# Nanobody replacements against UPF0102 protein HMPREF9709_00868

Target, UPF0102 protein HMPREF9709_00868 from Tissierellia (possibly one domain of it): MSNETKVTGRLGEEIASKFLKKHGYTILERNFTTNFAEADIIALYDDTIVIVEVKTRKNFEYTSASQSVNNIKQVKLKNLGLYYIDKWRLYDYNLRFDIIECYWQIKKINHIINAF

Starting nanobody (VHH): QVQLVESGGGLVQAGGSLRLSCAASGRTLGIYKMGWFRQAPGKEREFVAAISRFKGSTYYADSVKGRFTISRDNAKNTVYLQMNSLKPEDTAVYYCAAGLDSDGDLRDPNSYDYWGQGTQVTVSS

The site on the target comprised Lys21, Tyr84 and Trp88 in helices; Thr26, Ile27, Leu28, Glu29, Leu44 and Ile49 in strands; and Asp46, Asp47, Arg89, Leu90, Asp92 and Tyr93 in loops. Numbering ran sequentially along each chain rather than following an antibody scheme.

All structures and changes in binding were computed, and none was measured. Each design was built on and compared with the incumbent, the best design so far. At first this was the starting nanobody, which could not be placed reliably on the target.

## Thr28 to Arg and Arg53 to Ile

In a word, the prediction for Thr28 to Arg with Arg53 to Ile was "worse". The pair added a positive charge to CDR1 and removed one from CDR2. Neither the incumbent nor this design had a dependable pose, so contacts could not explain the loss or assign it to either replacement. Both were dropped.

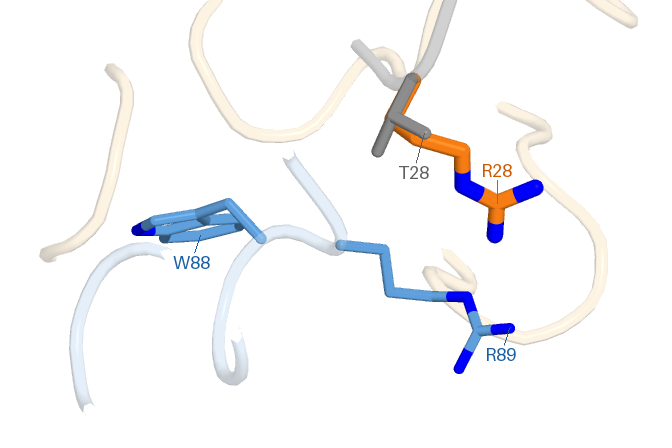
Thr28 to Arg near target Trp88 and Arg89, with the old binder laid onto the new pose (old side chain gray, new orange, target residues blue). Here and below, any dashes link polar atoms that lie close in one sampled model; the text goes by what most predictions agree on, which may be fewer bonds.

## Arg27 to Pro

Arg27 to Pro counted as a predicted downgrade to binding. Proline removed a charge and constrained the CDR1 backbone, but with the pose uncertain before and after, neither effect could be tied to the result. The incumbent stood.

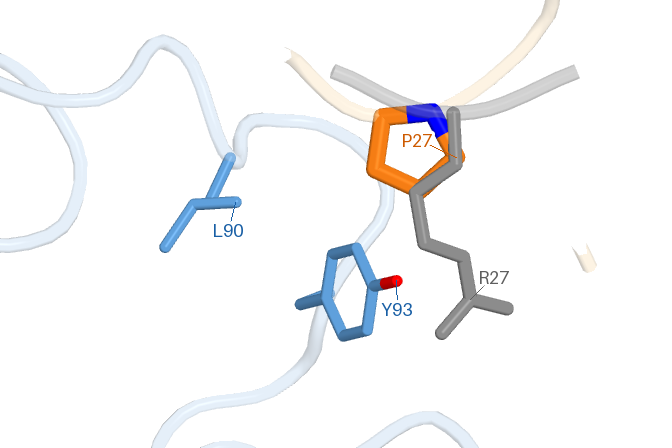
Arg27 to Pro near target Leu90 and Tyr93, with the old binder laid onto the new pose.

## Ser102 to Asp

With Ser102 replaced by Asp, predicted binding went up. The nanobody could now be placed on the target, yet the new carboxylate in CDR3 made no consistent contact with it. Any benefit may have been indirect, through loop shape or overall charge. This design became the incumbent.

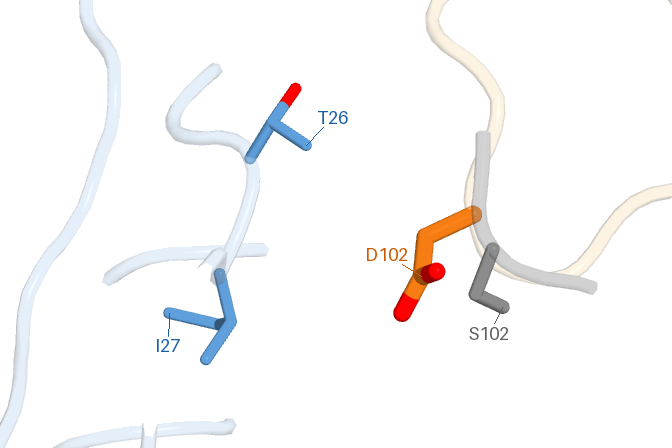
Ser102 to Asp, shown with target Thr26 and Ile27.

## Ile31 to Phe

The computed verdict on Ile31 to Phe was "much worse". In CDR1, isoleucine had rested against target Leu28, Leu44 and Tyr93, and with phenylalanine the pose became unreliable. Both side chains are hydrophobic, so the likelier problem was a ring too large for the space. Ile31 stayed.

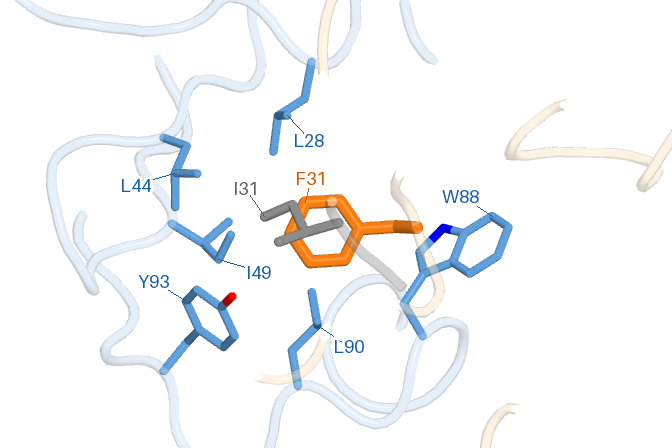
Ile31 to Phe among target Leu28, Leu44, Ile49, Trp88, Leu90 and Tyr93.

## Arg27 to His

Arg27 to His amounted to a step down in predicted binding. The arginine had lain against target Asp47 and Tyr93, whereas the histidine design had no trustworthy placement. A long, positive side chain plausibly suited this acidic edge, and histidine, like proline before it, offered neither the reach nor a dependable charge. Arg27 was kept.

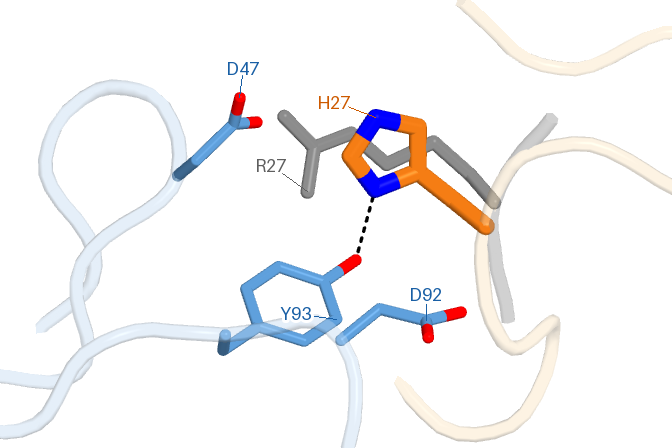
Arg27 to His beside target Asp47, Asp92 and Tyr93.

## Leu100 to Pro

When Leu100 became Pro, modelled binding rose. This CDR3 position traded contact with target Leu44 for contact with target Thr26. Elsewhere, binder Arg27 gained a salt bridge to target Asp46, and binder Arg53 gained a hydrogen bond to the backbone of target Ile27. Binder Thr28 lost its hydrogen bond to the backbone of target Arg89 but formed one from its own backbone to target Tyr93.

The spread of changes suggested that the compact, rigid proline let the whole nanobody seat differently. It was carried forward.

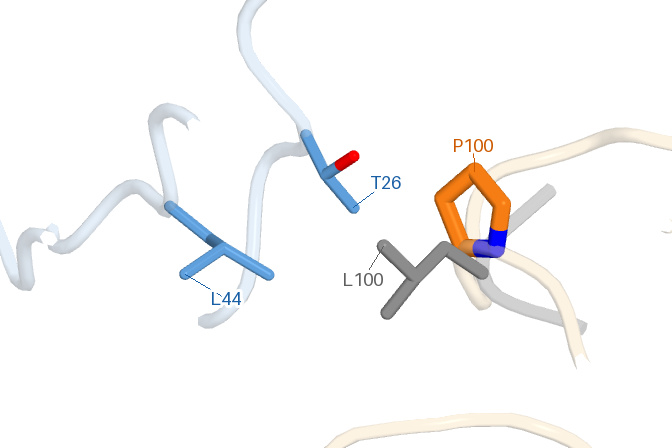
Leu100 to Pro with target Thr26 and Leu44.

## Leu29 to Ile and Gly30 to Ser

Summed up in a word, Leu29 to Ile with Gly30 to Ser was predicted to be "better". Position 29 of CDR1 had no lasting target contact with either residue. Gly30 had none either, but serine hydrogen-bonded to the backbone of target Trp88. That bond was a plausible contributor, although the replacements were never separated and Ile29 might have helped shape the loop. Both entered the incumbent.

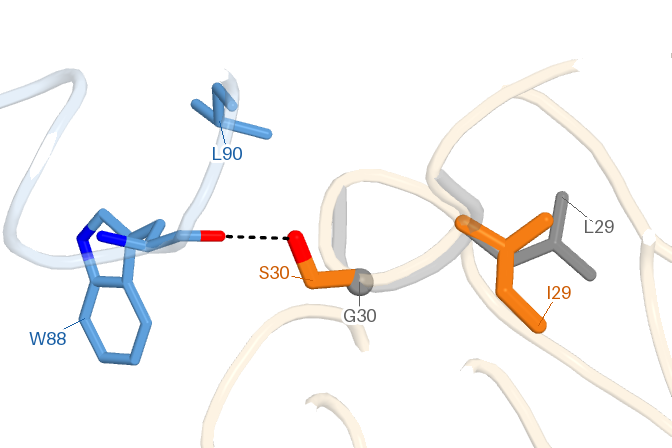
Gly30 to Ser and Leu29 to Ile near target Trp88 and Leu90.

## Thr28 to Val and Asp102 to Ser

Thr28 to Val with Asp102 to Ser was a major downgrade to predicted binding. In CDR1, Thr28 had hydrogen-bonded through its backbone to target Asp92 and Tyr93, and through its side chain to Asp92. In CDR3, Asp102 had only grazed target Thr26. No reliable pose survived the change.

Valine resembles threonine in shape but lacks the hydroxyl, while Ser102 undid an earlier gain. Either could have mattered, and neither was kept.

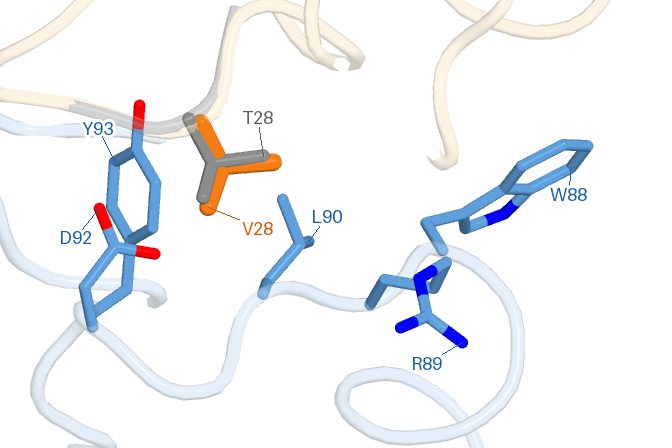
Thr28 to Val, laid onto the earlier design's pose, with target Trp88, Arg89, Leu90, Asp92 and Tyr93.

## Ser111 to Leu

With Ser111 changed to Leu, predicted binding stayed about where it was. Neither side chain at this CDR3 position engaged the target steadily, so the added hydrophobic surface apparently had nothing to meet. The incumbent retained serine.

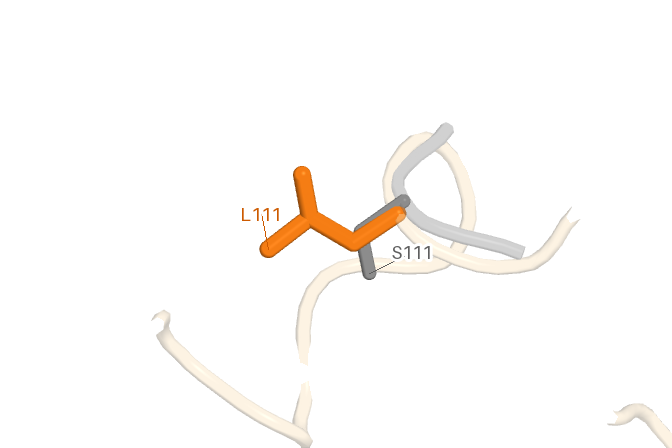
Ser111 to Leu, with no target residue close enough to draw.

## Phe54 to Arg

The short summary of Phe54 to Arg was "far worse" for predicted binding. The CDR2 phenylalanine had sat against target Tyr84 and Trp88, and the arginine design could not be placed with confidence. A flexible, charged chain was probably a poor substitute for a nonpolar ring on this aromatic surface. It was discarded.

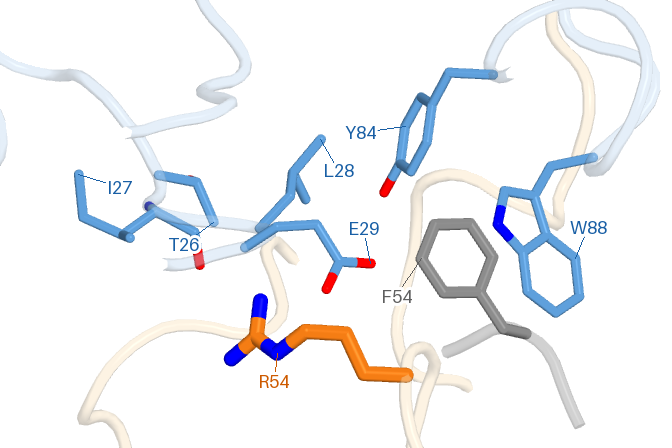
Phe54 to Arg, laid onto the earlier design's pose, with target Thr26, Ile27, Leu28, Glu29, Tyr84 and Trp88.

## Ile31 to Val

Ile31 to Val came out as an upgrade to modelled binding. The CDR1 valine kept isoleucine's contacts with target Leu44, Leu90 and Tyr93 and gave up the one with target Leu28, so added contact did not explain the gain. Together with the phenylalanine result, this suggested a tight hydrophobic space where a smaller side chain fitted more easily. Val31 joined the incumbent.

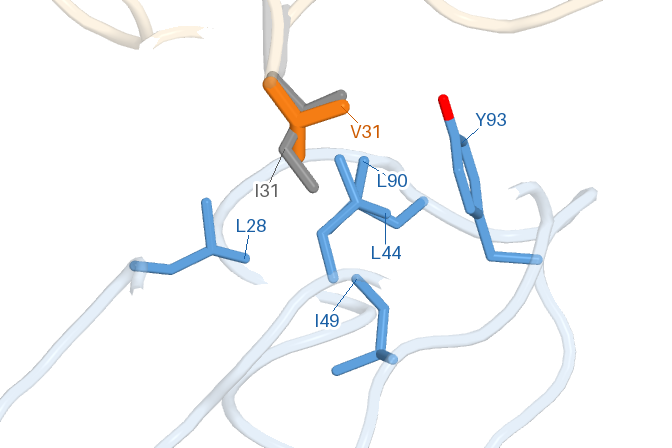
Ile31 to Val among target Leu28, Leu44, Ile49, Leu90 and Tyr93.

## Phe54 to Tyr and Lys55 to Gly

When Phe54 became Tyr and Lys55 became Gly, predicted binding fell sharply. These CDR2 neighbors had both leaned on target Trp88, with Phe54 also meeting target Tyr84. The new design had no dependable pose, and this comparison alone could not distinguish the added hydroxyl from the missing lysine side chain. The incumbent remained.

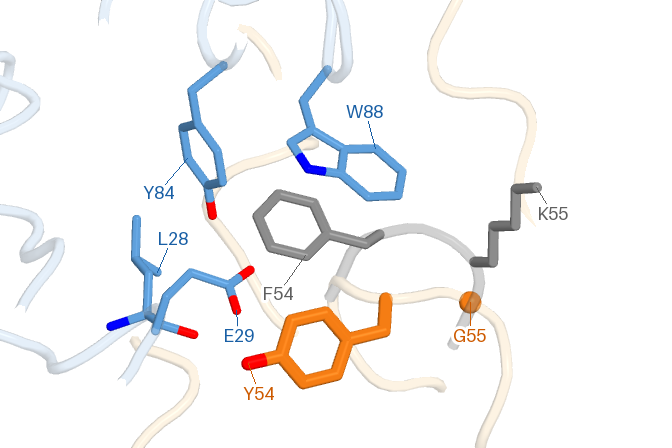
Phe54 to Tyr and Lys55 to Gly, laid onto the earlier design's pose, with target Leu28, Glu29, Tyr84 and Trp88.

## Phe54 to Tyr

For Phe54 to Tyr alone, the prediction was again "far worse". The pose that had held the ring against target Tyr84 and Trp88 gave way to an uncertain one. Tyrosine differs only by a hydroxyl, which may have crowded the site or been buried without a partner. It was not adopted.

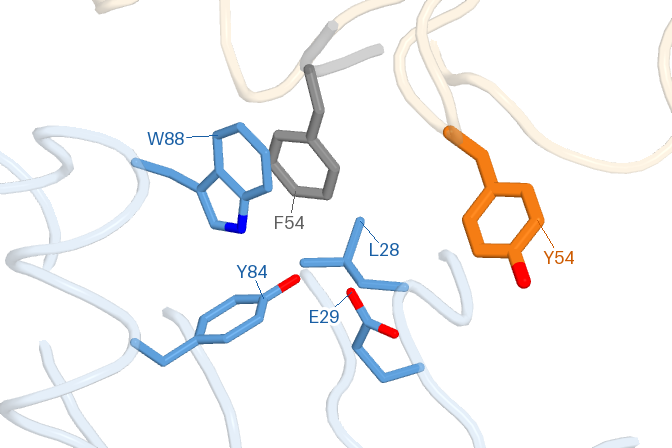
Phe54 to Tyr, laid onto the earlier design's pose, with target Leu28, Glu29, Tyr84 and Trp88.

## Phe54 to Leu

Phe54 to Leu was a predicted downgrade, though milder than arginine or tyrosine. Leucine preserved a pose and the contact with target Trp88 but no longer reached target Tyr84. Nonpolar character therefore seemed to matter more than aromaticity alone, with phenylalanine best spanning both target rings. Phe54 stayed.

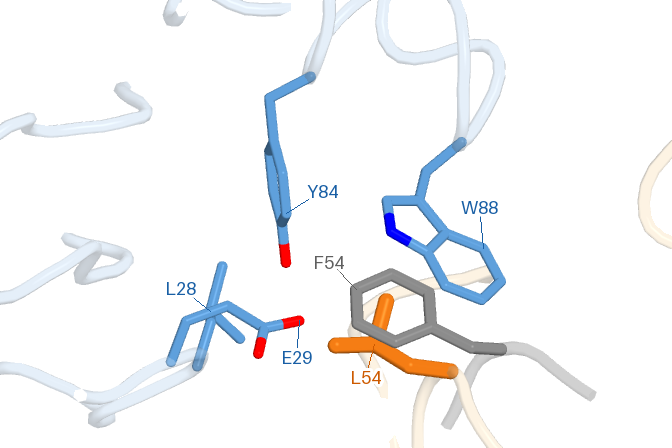
Phe54 to Leu with target Leu28, Glu29, Tyr84 and Trp88.

## Lys55 to Gly

With only Lys55 replaced by Gly, computed binding dropped steeply. Lysine had lain against target Trp88, and glycine made no sustained target contact. Lysine's long chain can cover a tryptophan ring, so losing that cover, or loosening CDR2, could account for the result. Each half of the earlier pair was thus costly alone, and Lys55 was retained.

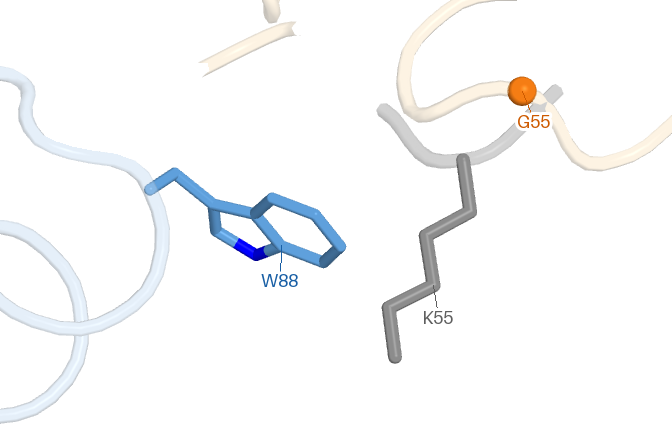
Lys55 to Gly beside target Trp88.

## Tyr32 to Val

Tyr32 to Val was best summed up as "much worse" in predicted binding. The CDR1 tyrosine had touched target Leu44, and with valine the nanobody lacked a credible placement. Valine was probably too short to reach that leucine or to support the loop as the ring had. The incumbent was unchanged.

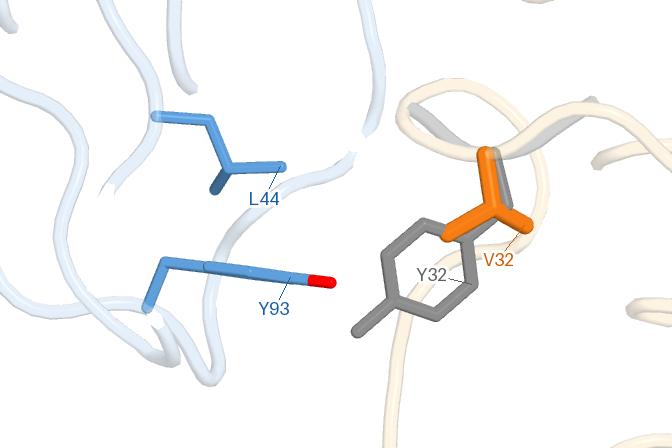
Tyr32 to Val, laid onto the earlier design's pose, with target Leu44 and Tyr93.

## The best design

The best design carried Leu29 to Ile, Gly30 to Ser, Ile31 to Val, Leu100 to Pro and Ser102 to Asp. It was predicted to bind far better than the starting nanobody, with moderate confidence in the modelled interface.

Final sequence: QVQLVESGGGLVQAGGSLRLSCAASGRTISVYKMGWFRQAPGKEREFVAAISRFKGSTYYADSVKGRFTISRDNAKNTVYLQMNSLKPEDTAVYYCAAGPDDDGDLRDPNSYDYWGQGTQVTVSS

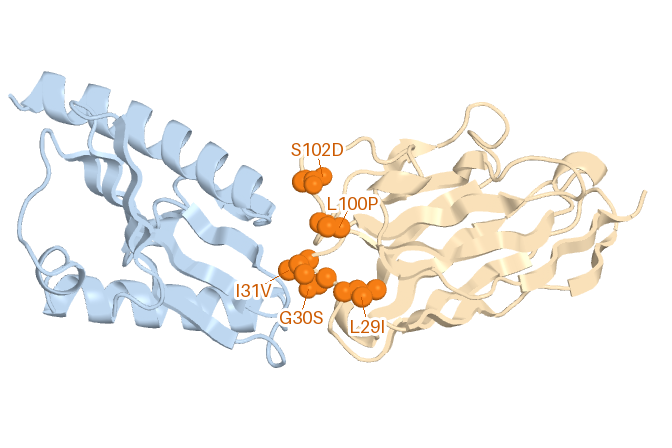
The whole final complex, with the target pale blue, the binder pale orange and side chains that differ from the start as orange spheres.

## What the predictions favored on this target

CDR1 and CDR2 carried most of the interface. The predictions favored a small hydrophobic residue at binder position 31, with valine meeting target Leu44, Leu90 and Tyr93, and the larger Tyr32 beside it on target Leu44. They favored binder Phe54 across target Tyr84 and Trp88, with the long Lys55 also on Trp88.

Polar contacts surrounded this core. Binder Arg27, salt-bridged to target Asp46, was preferred over proline and histidine. Binder Thr28 hydrogen-bonded to target Asp92 and Tyr93, Ser30 to the backbone of target Trp88, and Arg53 to the backbone of target Ile27 and Leu28, though none of these three was changed alone. In CDR3, Pro100 and Asp102 were favored, perhaps indirectly, while the salt bridge from binder Asp103 to target Lys21 went untested.

The predictions argued most strongly against a bulky ring at binder position 31, a charge or hydroxyl at 54, and cutting back the side chain at 32 or 55.